The target is a bacterial plasmid stabilization protein.

Target sequence: MTHVRFAPEVPDELAEAVLWYEARRQGLGSEFLDEVQATLPLIGRHPRSFPRLQDVDATLEIRRALLARFPYALVFLVREDEARVLAVAHAKRRPGYWLSRVRR

Starting nanobody, numbered sequentially along the chain: QVQLVESGGGMVQPGGSLRLSCAASGFTFSSDITAWVRRAPGKGPEWVSTILHSGDRTYYADSVKGRFTISRDNAKNTLYLQMNSLKPEDTALYYCARGSILAIFSRLYRGDYWGQGTQVTVSS

Predicted complex (target, then binder):
Amino acid sequence: MTHVRFAPEVPDELAEAVLWYEARRQGLGSEFLDEVQATLPLIGRHPRSFPRLQDVDATLEIRRALLARFPYALVFLVREDEARVLAVAHAKRRPGYWLSRVRR
Amino acid sequence: QVQLVESGGGMVQPGGSLRLSCAASGFTFSSDITAWVRRAPGKGPEWVSTILHSGDRTYYADSVKGRFTISRDNAKNTLYLQMNSLKPEDTALYYCARGSILAIFSRLYRGDYWGQGTQVTVSS
Repeated sequence: MTHVRFAPEVPDELAEAVLWYEARRQGLGSEFLDEVQATLPLIGRHPRSFPRLQDVDATLEIRRALLARFPYALVFLVREDEARVLAVAHAKRRPGYWLSRVRR
Repeated sequence: QVQLVESGGGMVQPGGSLRLSCAASGFTFSSDITAWVRRAPGKGPEWVSTILHSGDRTYYADSVKGRFTISRDNAKNTLYLQMNSLKPEDTALYYCARGSILAIFSRLYRGDYWGQGTQVTVSS
């Protein structure tokens, strides 16, 4: 089983997304959070079942898990026994804005 | 041991104002997210407002935006909610919360005990 952890920026990034949805409609932020929480164990058990990003340094195994109901992805780095979530990324965000988080 | 005590509620007429306070005890500093939650009669808890770790980023439910202002004094370990232009639908028990976004939202939707809160009643 691969251990899943967050880069330091991700807790606030997650909080901002959750609160944006909850502000729009009571309960919607909880639905967003539920999808994130359902996806994290899948990343831990089957990290390589998710598509690999091709536009990054070839030595980096970075993959993307799309949420079903929300235009967001969990971007994560795969290593020996770790999957590090680098971003909770809105589909419209510039690709690779999270690259500086790889070393953390 | 962390304790949160809400105060500042009361009865006001529509259009009135109240300022709620939430005092934290059992520690001097925390990097937690802090929030206000309310529960109207016969309803489940509803998120109202959140202030992030730094105090610079604030979020509001659309139903209160422009009328309510959240603030925090980290030196005093106190969270505030300034409520202006109050409406009858703002009538509720108001609670404060601290923690991660996961912890706050898990409590919000489990229906757990939130404590006594502070009552705000807006009626003619």

All structures and binding outcomes here are computer predictions, not measurements.

## Candidate 1

Problem: In the binder's CDR2, T50 rests on target L19, L52 lies against target E16, and R57 forms salt bridges with target D12 and E16. What do the swaps T50F, L52N and R57N do together?

Solution: The candidate is predicted to bind far more weakly, so the starting design remains the template, the best design so far. No reliable bound structure emerges. Lost charge pairing, lost packing or crowding by phenylalanine could each contribute.

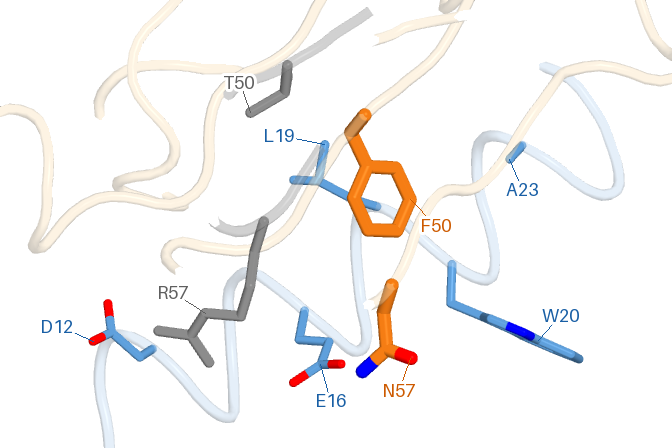
T50F and R57N near target D12, E16 and L19, with old side chains gray, new ones orange and target residues blue. Here and below, any dashes link polar atoms that lie close in one sampled model; some don't hold up in repeat predictions, and the text doesn't count them.

## Candidate 2

Problem: Binder Y59 in CDR2 lies against target E16 and L19, while S106 in CDR3 has no steady partner. How do Y59F and S106N fare?

Solution: They bring a predicted gain, and both enter the template. F59 keeps the same partners without the hydroxyl, and N106 just reaches target Q37. Either swap could be responsible.

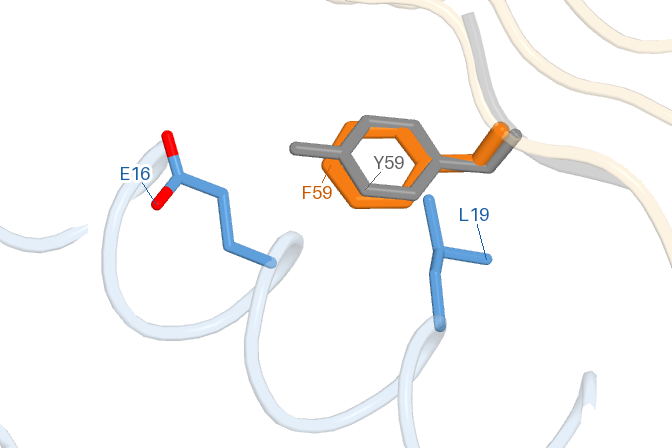
Y59F beside target E16 and L19.

## Candidate 3

Problem: Binder F59 touches target E16 and L19. In CDR3, F105 covers target V18, L19, E22, G29, S30 and L33, and Y109 hydrogen-bonds to target E22 and the G27 backbone. What follows from F59Y, F105M and Y109D?

Solution: Predicted affinity is lower, and the template stays. Y59 retains only target L19, M105 retains target V18, E22 and L33, and D109 sits near target D34. Reduced nonpolar coverage and repulsion between the aspartates are both plausible costs.

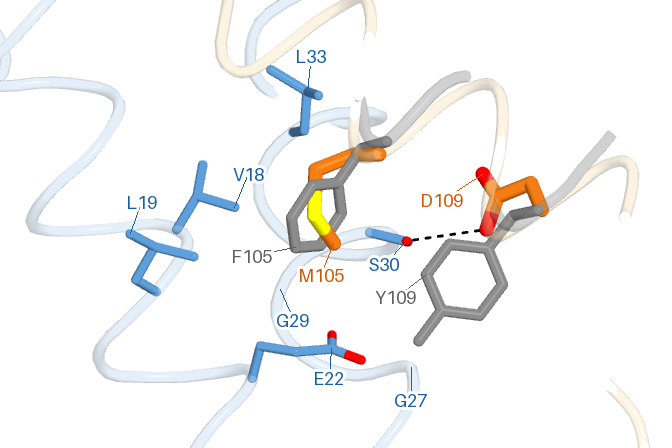
F105M and Y109D with target V18, E22, G27 and L33.

## Candidate 4

Problem: Binder F59 meets target E16 and L19, N106 grazes target Q37, and Y109 contacts target E22, G27 and S30. How does a candidate with F59Y, N106Q and Y109W rank?

Solution: It ranks worse and is set aside. Y59 adds a hydrogen bond to target E16, Q106 still only grazes target Q37, and W109 keeps just target S30. The larger ring may fit poorly, or the longer amide may disturb CDR3.

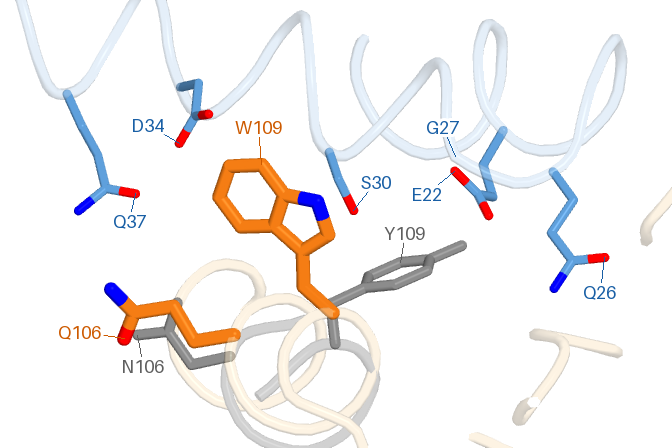
Y109W and N106Q near target E22, S30 and Q37.

## Candidate 5

Problem: Binder N106 makes only glancing contact with target Q37. What happens with N106L, which is similar in size but nonpolar?

Solution: The predicted loss is large, so N106 stays. L106 has no steady partner. Although binder Y109 gains a hydrogen bond to target S30, binder H53, I101 and L102 lose contacts with target D12, L14 and Q37, respectively. This suggests that leucine alters how CDR3 sits, with effects well beyond its own position.

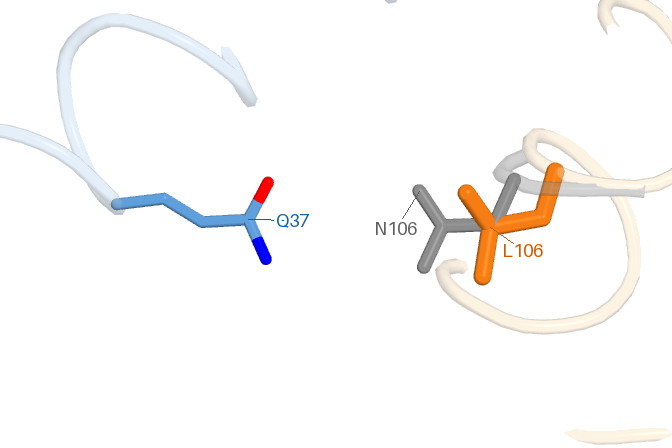
N106L near target Q37.

## Candidate 6

Problem: The ring of binder F59 leans on target E16 and L19. What does restoring its hydroxyl through F59Y do alone?

Solution: Predicted affinity is about the same, and the template keeps F59. Y59 hydrogen-bonds to target E16 and still touches target L19. Either ring seems to serve, which points to S106N as the source of the gain in candidate 2.

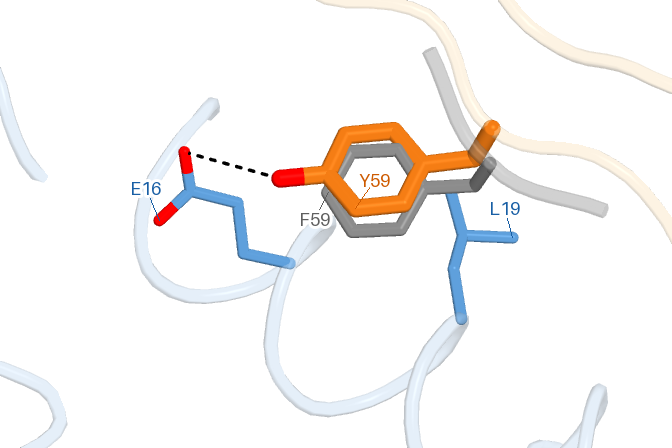
F59Y beside target E16 and L19.

## Candidate 7

Problem: In CDR3, L102 touches target L33 and Q37, F105 covers the target patch around V18 and L33, and N106 brushes target Q37. What comes of L102I, F105S and N106G?

Solution: The candidate ranks far worse and is dropped. Its placement is too uncertain to read contacts from. Replacing the broad ring with a small polar serine is a likely cost, though isoleucine's branching and glycine's flexibility may also matter.

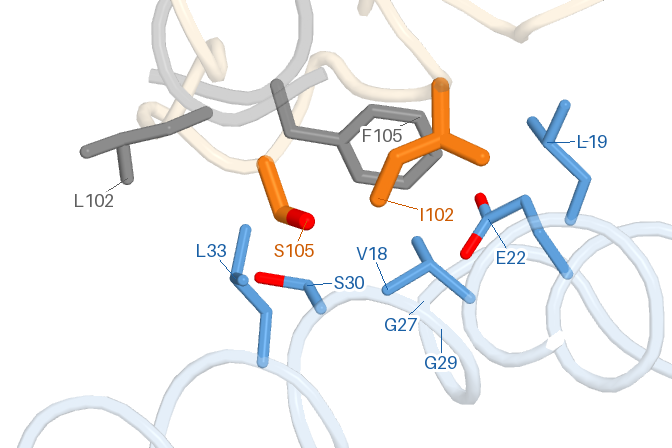
F105S and L102I, overlaid on the template's pose, near target V18, L19, E22 and L33.

## Candidate 8

Problem: Binder L102 presses against target L33 and Q37. What is the effect of L102T, which makes it smaller and more polar?

Solution: This candidate is predicted to bind more tightly and becomes the template. T102 only skims target L14, L33 and Q37, and framework D62 loses its backbone hydrogen bond to target A23. The contacts do not explain the gain, though a smaller residue may let the loop settle more easily.

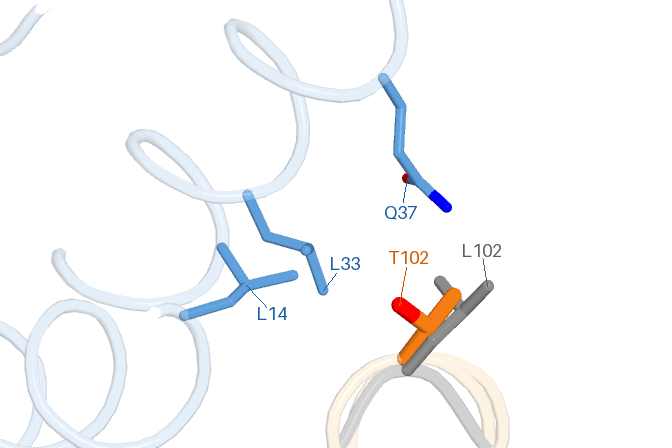
L102T with target L14, L33 and Q37.

## Candidate 9

Problem: Binder H53 in CDR2 hydrogen-bonds to target D12, and Y109 to target E22 and G27. What if H53G and Y109G remove both side chains?

Solution: The ranking hardly moves, and the template stands. Neither glycine holds a target contact, and binder L52 and F105 lose target D12 and S30, respectively. Binder D62 regains its bond to target A23. Both side chains appear dispensable here, perhaps because water can replace their hydrogen bonds.

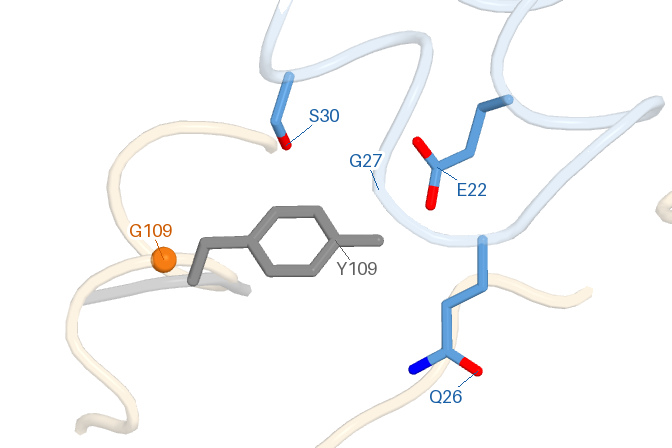
Y109G near target E22, G27 and S30.

## Candidate 10

Problem: Binder F29 and D32 in CDR1 have no steady target contacts, while F59 touches target E16 and L19. How do F29S, D32N and F59Y fare?

Solution: Predicted binding is essentially unchanged, so none is kept. S29 and N32 find no partners, and Y59 packs as phenylalanine does. Binder S54 gains a hydrogen bond to target D12 without evident net benefit.

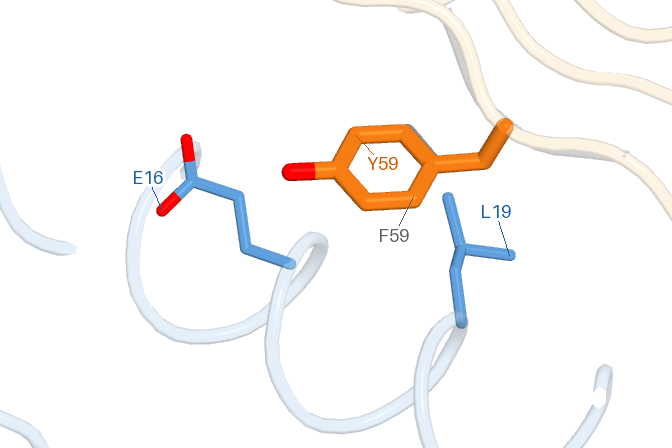
F59Y with target E16 and L19.

## Candidate 11

Problem: Binder I33 in CDR1 lightly touches target P11, D12 and A15, and H53 bonds to target D12. What do the bulkier swaps I33F and H53R bring?

Solution: Predicted affinity is far lower, and both are discarded. F33 rests on target A15, while R53 forms a salt bridge with target D12 and bonds to the target P8 backbone. Framework P45, however, loses its backbone hydrogen bond to target Q26. The added bulk may shift the binder enough to outweigh attractive local contacts.

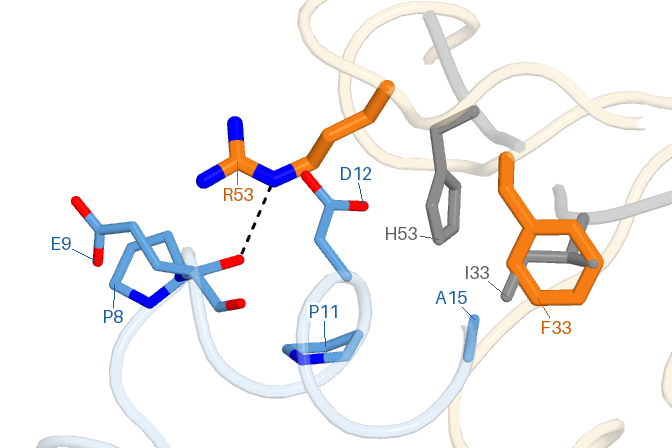
H53R and I33F near target P8, D12 and A15.

## Candidate 12

Problem: None of the binder's CDR1 residues F29, D32 and T34 steadily touches the target. Where does a candidate with F29S, D32N and T34S rank?

Solution: It ranks better and becomes the template. N32 now lies against target P11 and hydrogen-bonds to its backbone and to target D12. Binder S54 also bonds to D12, while H53 stops packing there. S29 and S34 make no steady contact.

Removing a negative charge near target D12 makes chemical sense, yet candidate 10 also carries F29S and D32N and shows no gain. S34 may help position N32, although the two candidates also differ at position 59.

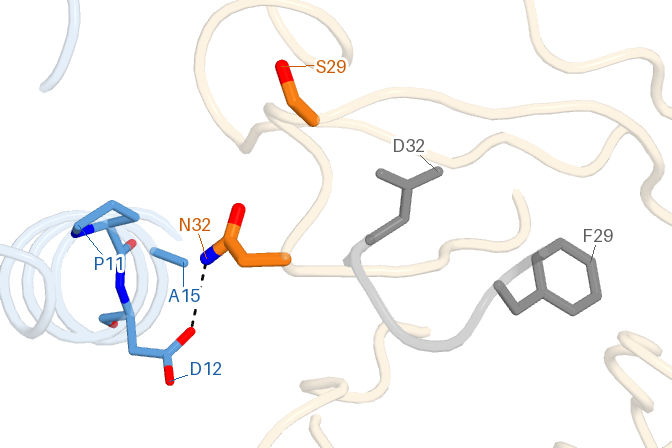
D32N and F29S with target P11, D12 and A15.

## Candidate 13

Problem: Binder F105 covers target V18, L19, E22, G29 and S30, and Y109 bonds to target E22 and G27. What happens when F105Y adds a hydroxyl and Y109F removes one?

Solution: The result is a predicted loss, leaving the template as it is. Y105 bonds to target E22 and reaches L33 but gives up L19 and G29, while F109 has no steady contact. Since candidate 9 tolerates losing Y109, a hydroxyl that displaces ring 105 is the likelier cause, though it is not tested alone.

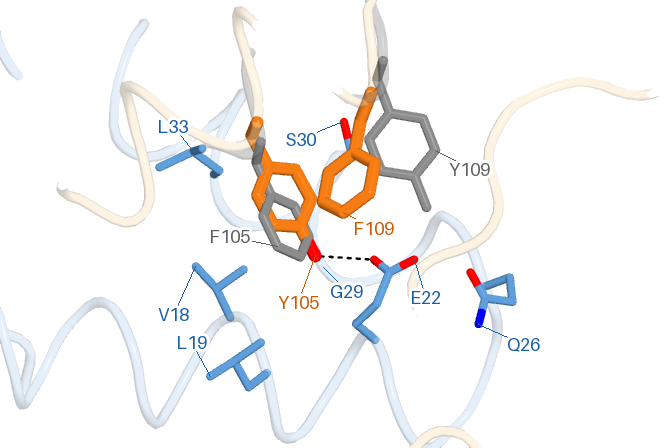
F105Y and Y109F near target V18, L19, E22 and S30.

## Candidate 14

Problem: Binder L52 touches target D12 and E16. In CDR3, I101 sits among target L14, A15, V18 and L19, and F105 covers the adjoining patch. What results from L52D, I101V and F105P?

Solution: The candidate is predicted to bind much more weakly and is dropped, with no dependable pose to inspect. Aspartate may repel the target's acids, valine may underfill the nonpolar patch, and proline removes the aromatic ring while constraining the backbone. These effects cannot be separated.

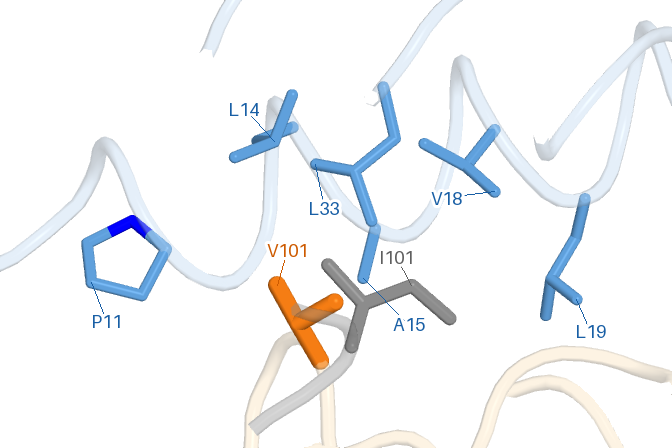
I101V with target L14, A15, V18 and L19.

## Candidate 15

Problem: Binder N106 skims target Q37, and Y109 contacts target E22, G27 and S30. How do N106D and Y109H affect predicted affinity?

Solution: It stays about level, and neither swap is adopted. D106 has no steady partner, H109 touches and bonds to target S30, and binder R110 loses its salt bridge with target D34. Position 106 appears to accept aspartate where it rejects leucine, perhaps because it needs a small polar residue.

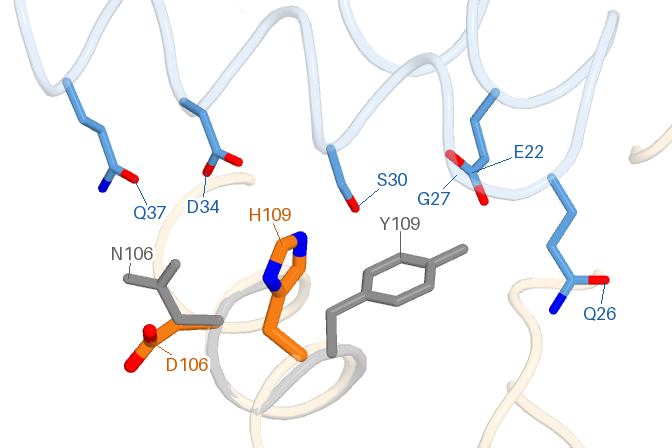
Y109H and N106D near target S30, D34 and Q37.

## Candidate 16

Problem: Binder Y109 hydrogen-bonds to target E22 and the G27 backbone. What does a positive charge, through Y109R, do on this acidic surface?

Solution: The candidate ranks about the same, so Y109 stays. R109 forms a salt bridge with target D34 and bonds to target Q37, but binder R110 loses its own bridge to D34. The swap seems to trade contacts of similar value.

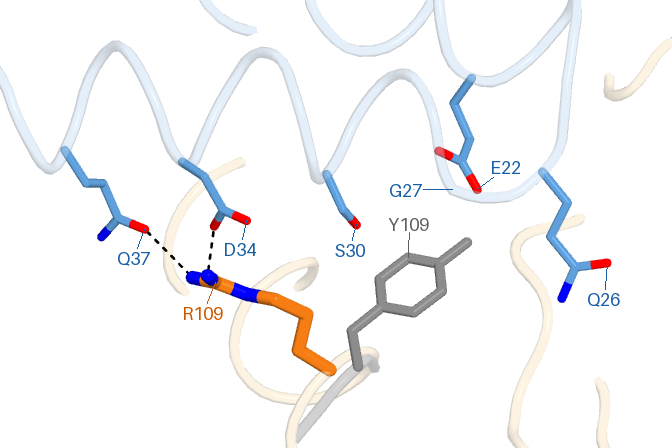
Y109R with target E22, G27, D34 and Q37.

## Candidate 17

Problem: Binder Y109 lies across target E22, G27 and S30. What does Y109G do by itself?

Solution: There is no clear predicted change, and the template holds. G109 makes no steady contact, binder F105 loses target S30, and binder R110 loses target D34. Well connected as it looks, the tyrosine apparently adds little, so contacts alone are a poor guide to a residue's importance.

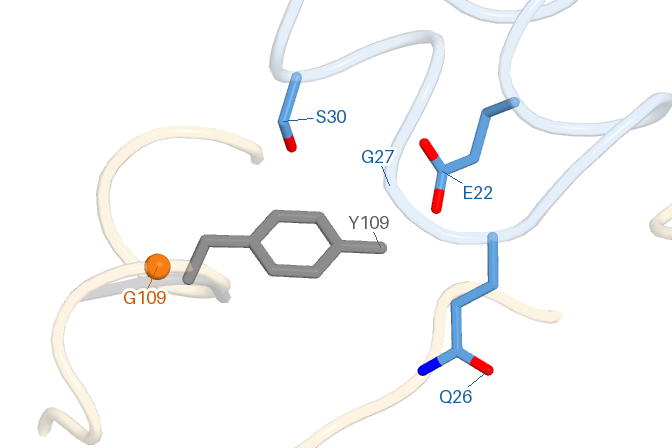
Y109G beside target E22, Q26, G27 and S30.

## Candidate 18

Problem: Binder F59 rests on target E16 and L19, and Y109 on target E22, G27 and S30. How do F59Y and Y109R behave in combination?

Solution: Predicted affinity is comparable, and neither is carried forward. Y59 bonds to target E16, and R109 engages target D34 and Q37. Binder R110 loses its salt bridge, and F105 loses target G29 and S30. The new polar contacts probably just offset those given up.

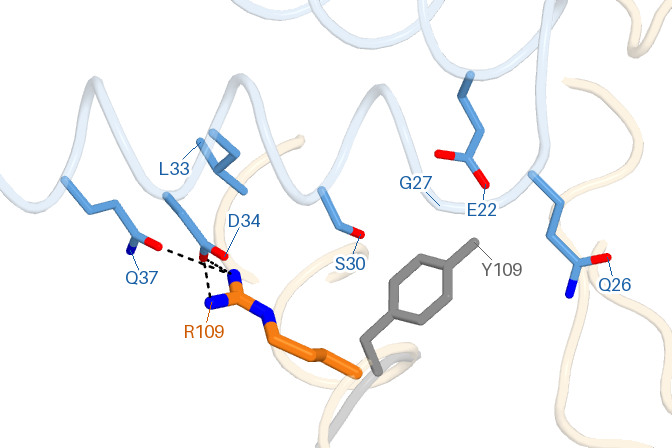
Y109R near target E22, S30, D34 and Q37.

## Candidate 19

Problem: Binder N32 bonds to target P11 and D12, Y109 bonds to target E22 and G27, and D112 in CDR3 has no steady partner. What do N32S, Y109G and D112A do?

Solution: The candidate is predicted to bind more weakly and is not kept. None of the new residues holds a target contact. Binder S54 loses target D12 and F105 loses target G29 and S30, although binder D62 and R107 gain target A23 and D34, respectively. Because Y109G alone is neutral, the lost bonds around N32 are a plausible cause, but D112A may contribute.

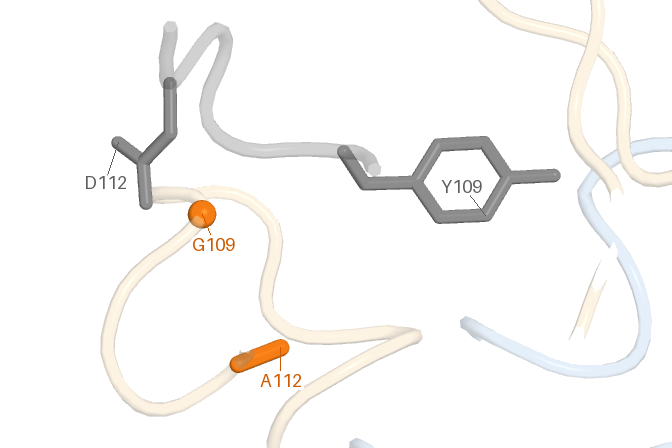
Y109G and D112A, with the template overlaid on the candidate's pose.

## What the predictions favor

The best design is candidate 12, which is predicted to bind far more tightly than the start. It carries F29S, D32N, T34S, Y59F, L102T and S106N.

Final sequence: QVQLVESGGGMVQPGGSLRLSCAASGFTSSSNISAWVRRAPGKGPEWVSTILHSGDRTFYADSVKGRFTISRDNAKNTLYLQMNSLKPEDTALYYCARGSITAIFNRLYRGDYWGQGTQVTVSS

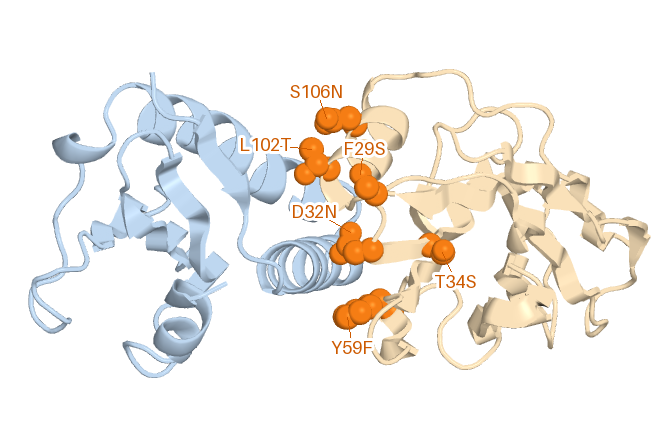
The final complex, with the target pale blue, the binder pale orange and side chains that differ from the start as orange spheres.

The predictions favor a nonpolar center over the target helix bearing L14, A15, V18 and L19. Binder I101 and F105 cover it, joined by W47, T50 and either phenylalanine or tyrosine at 59, while framework P45 and E46 meet target Q26. Every candidate that replaces F105 ranks worse, though always alongside other swaps.

Around target D12 and E16, the favored binder offers hydrogen bonds from N32 and S54, packing from L52 and a positive charge from R57. N32 is favored as part of a set with S29 and S34. In CDR3, lightly touching positions matter too: threonine is preferred to leucine at 102, and a small polar residue such as asparagine suits 106. Position 109 is more forgiving, accepting glycine or arginine with little predicted change.

The predictions most clearly disfavor leucine at binder position 106. On the less direct evidence of combined swaps, they also argue against enlarging 33 and 53 together, placing acidic residues beside the target's acids, and stripping CDR2 of its packing and positive charge.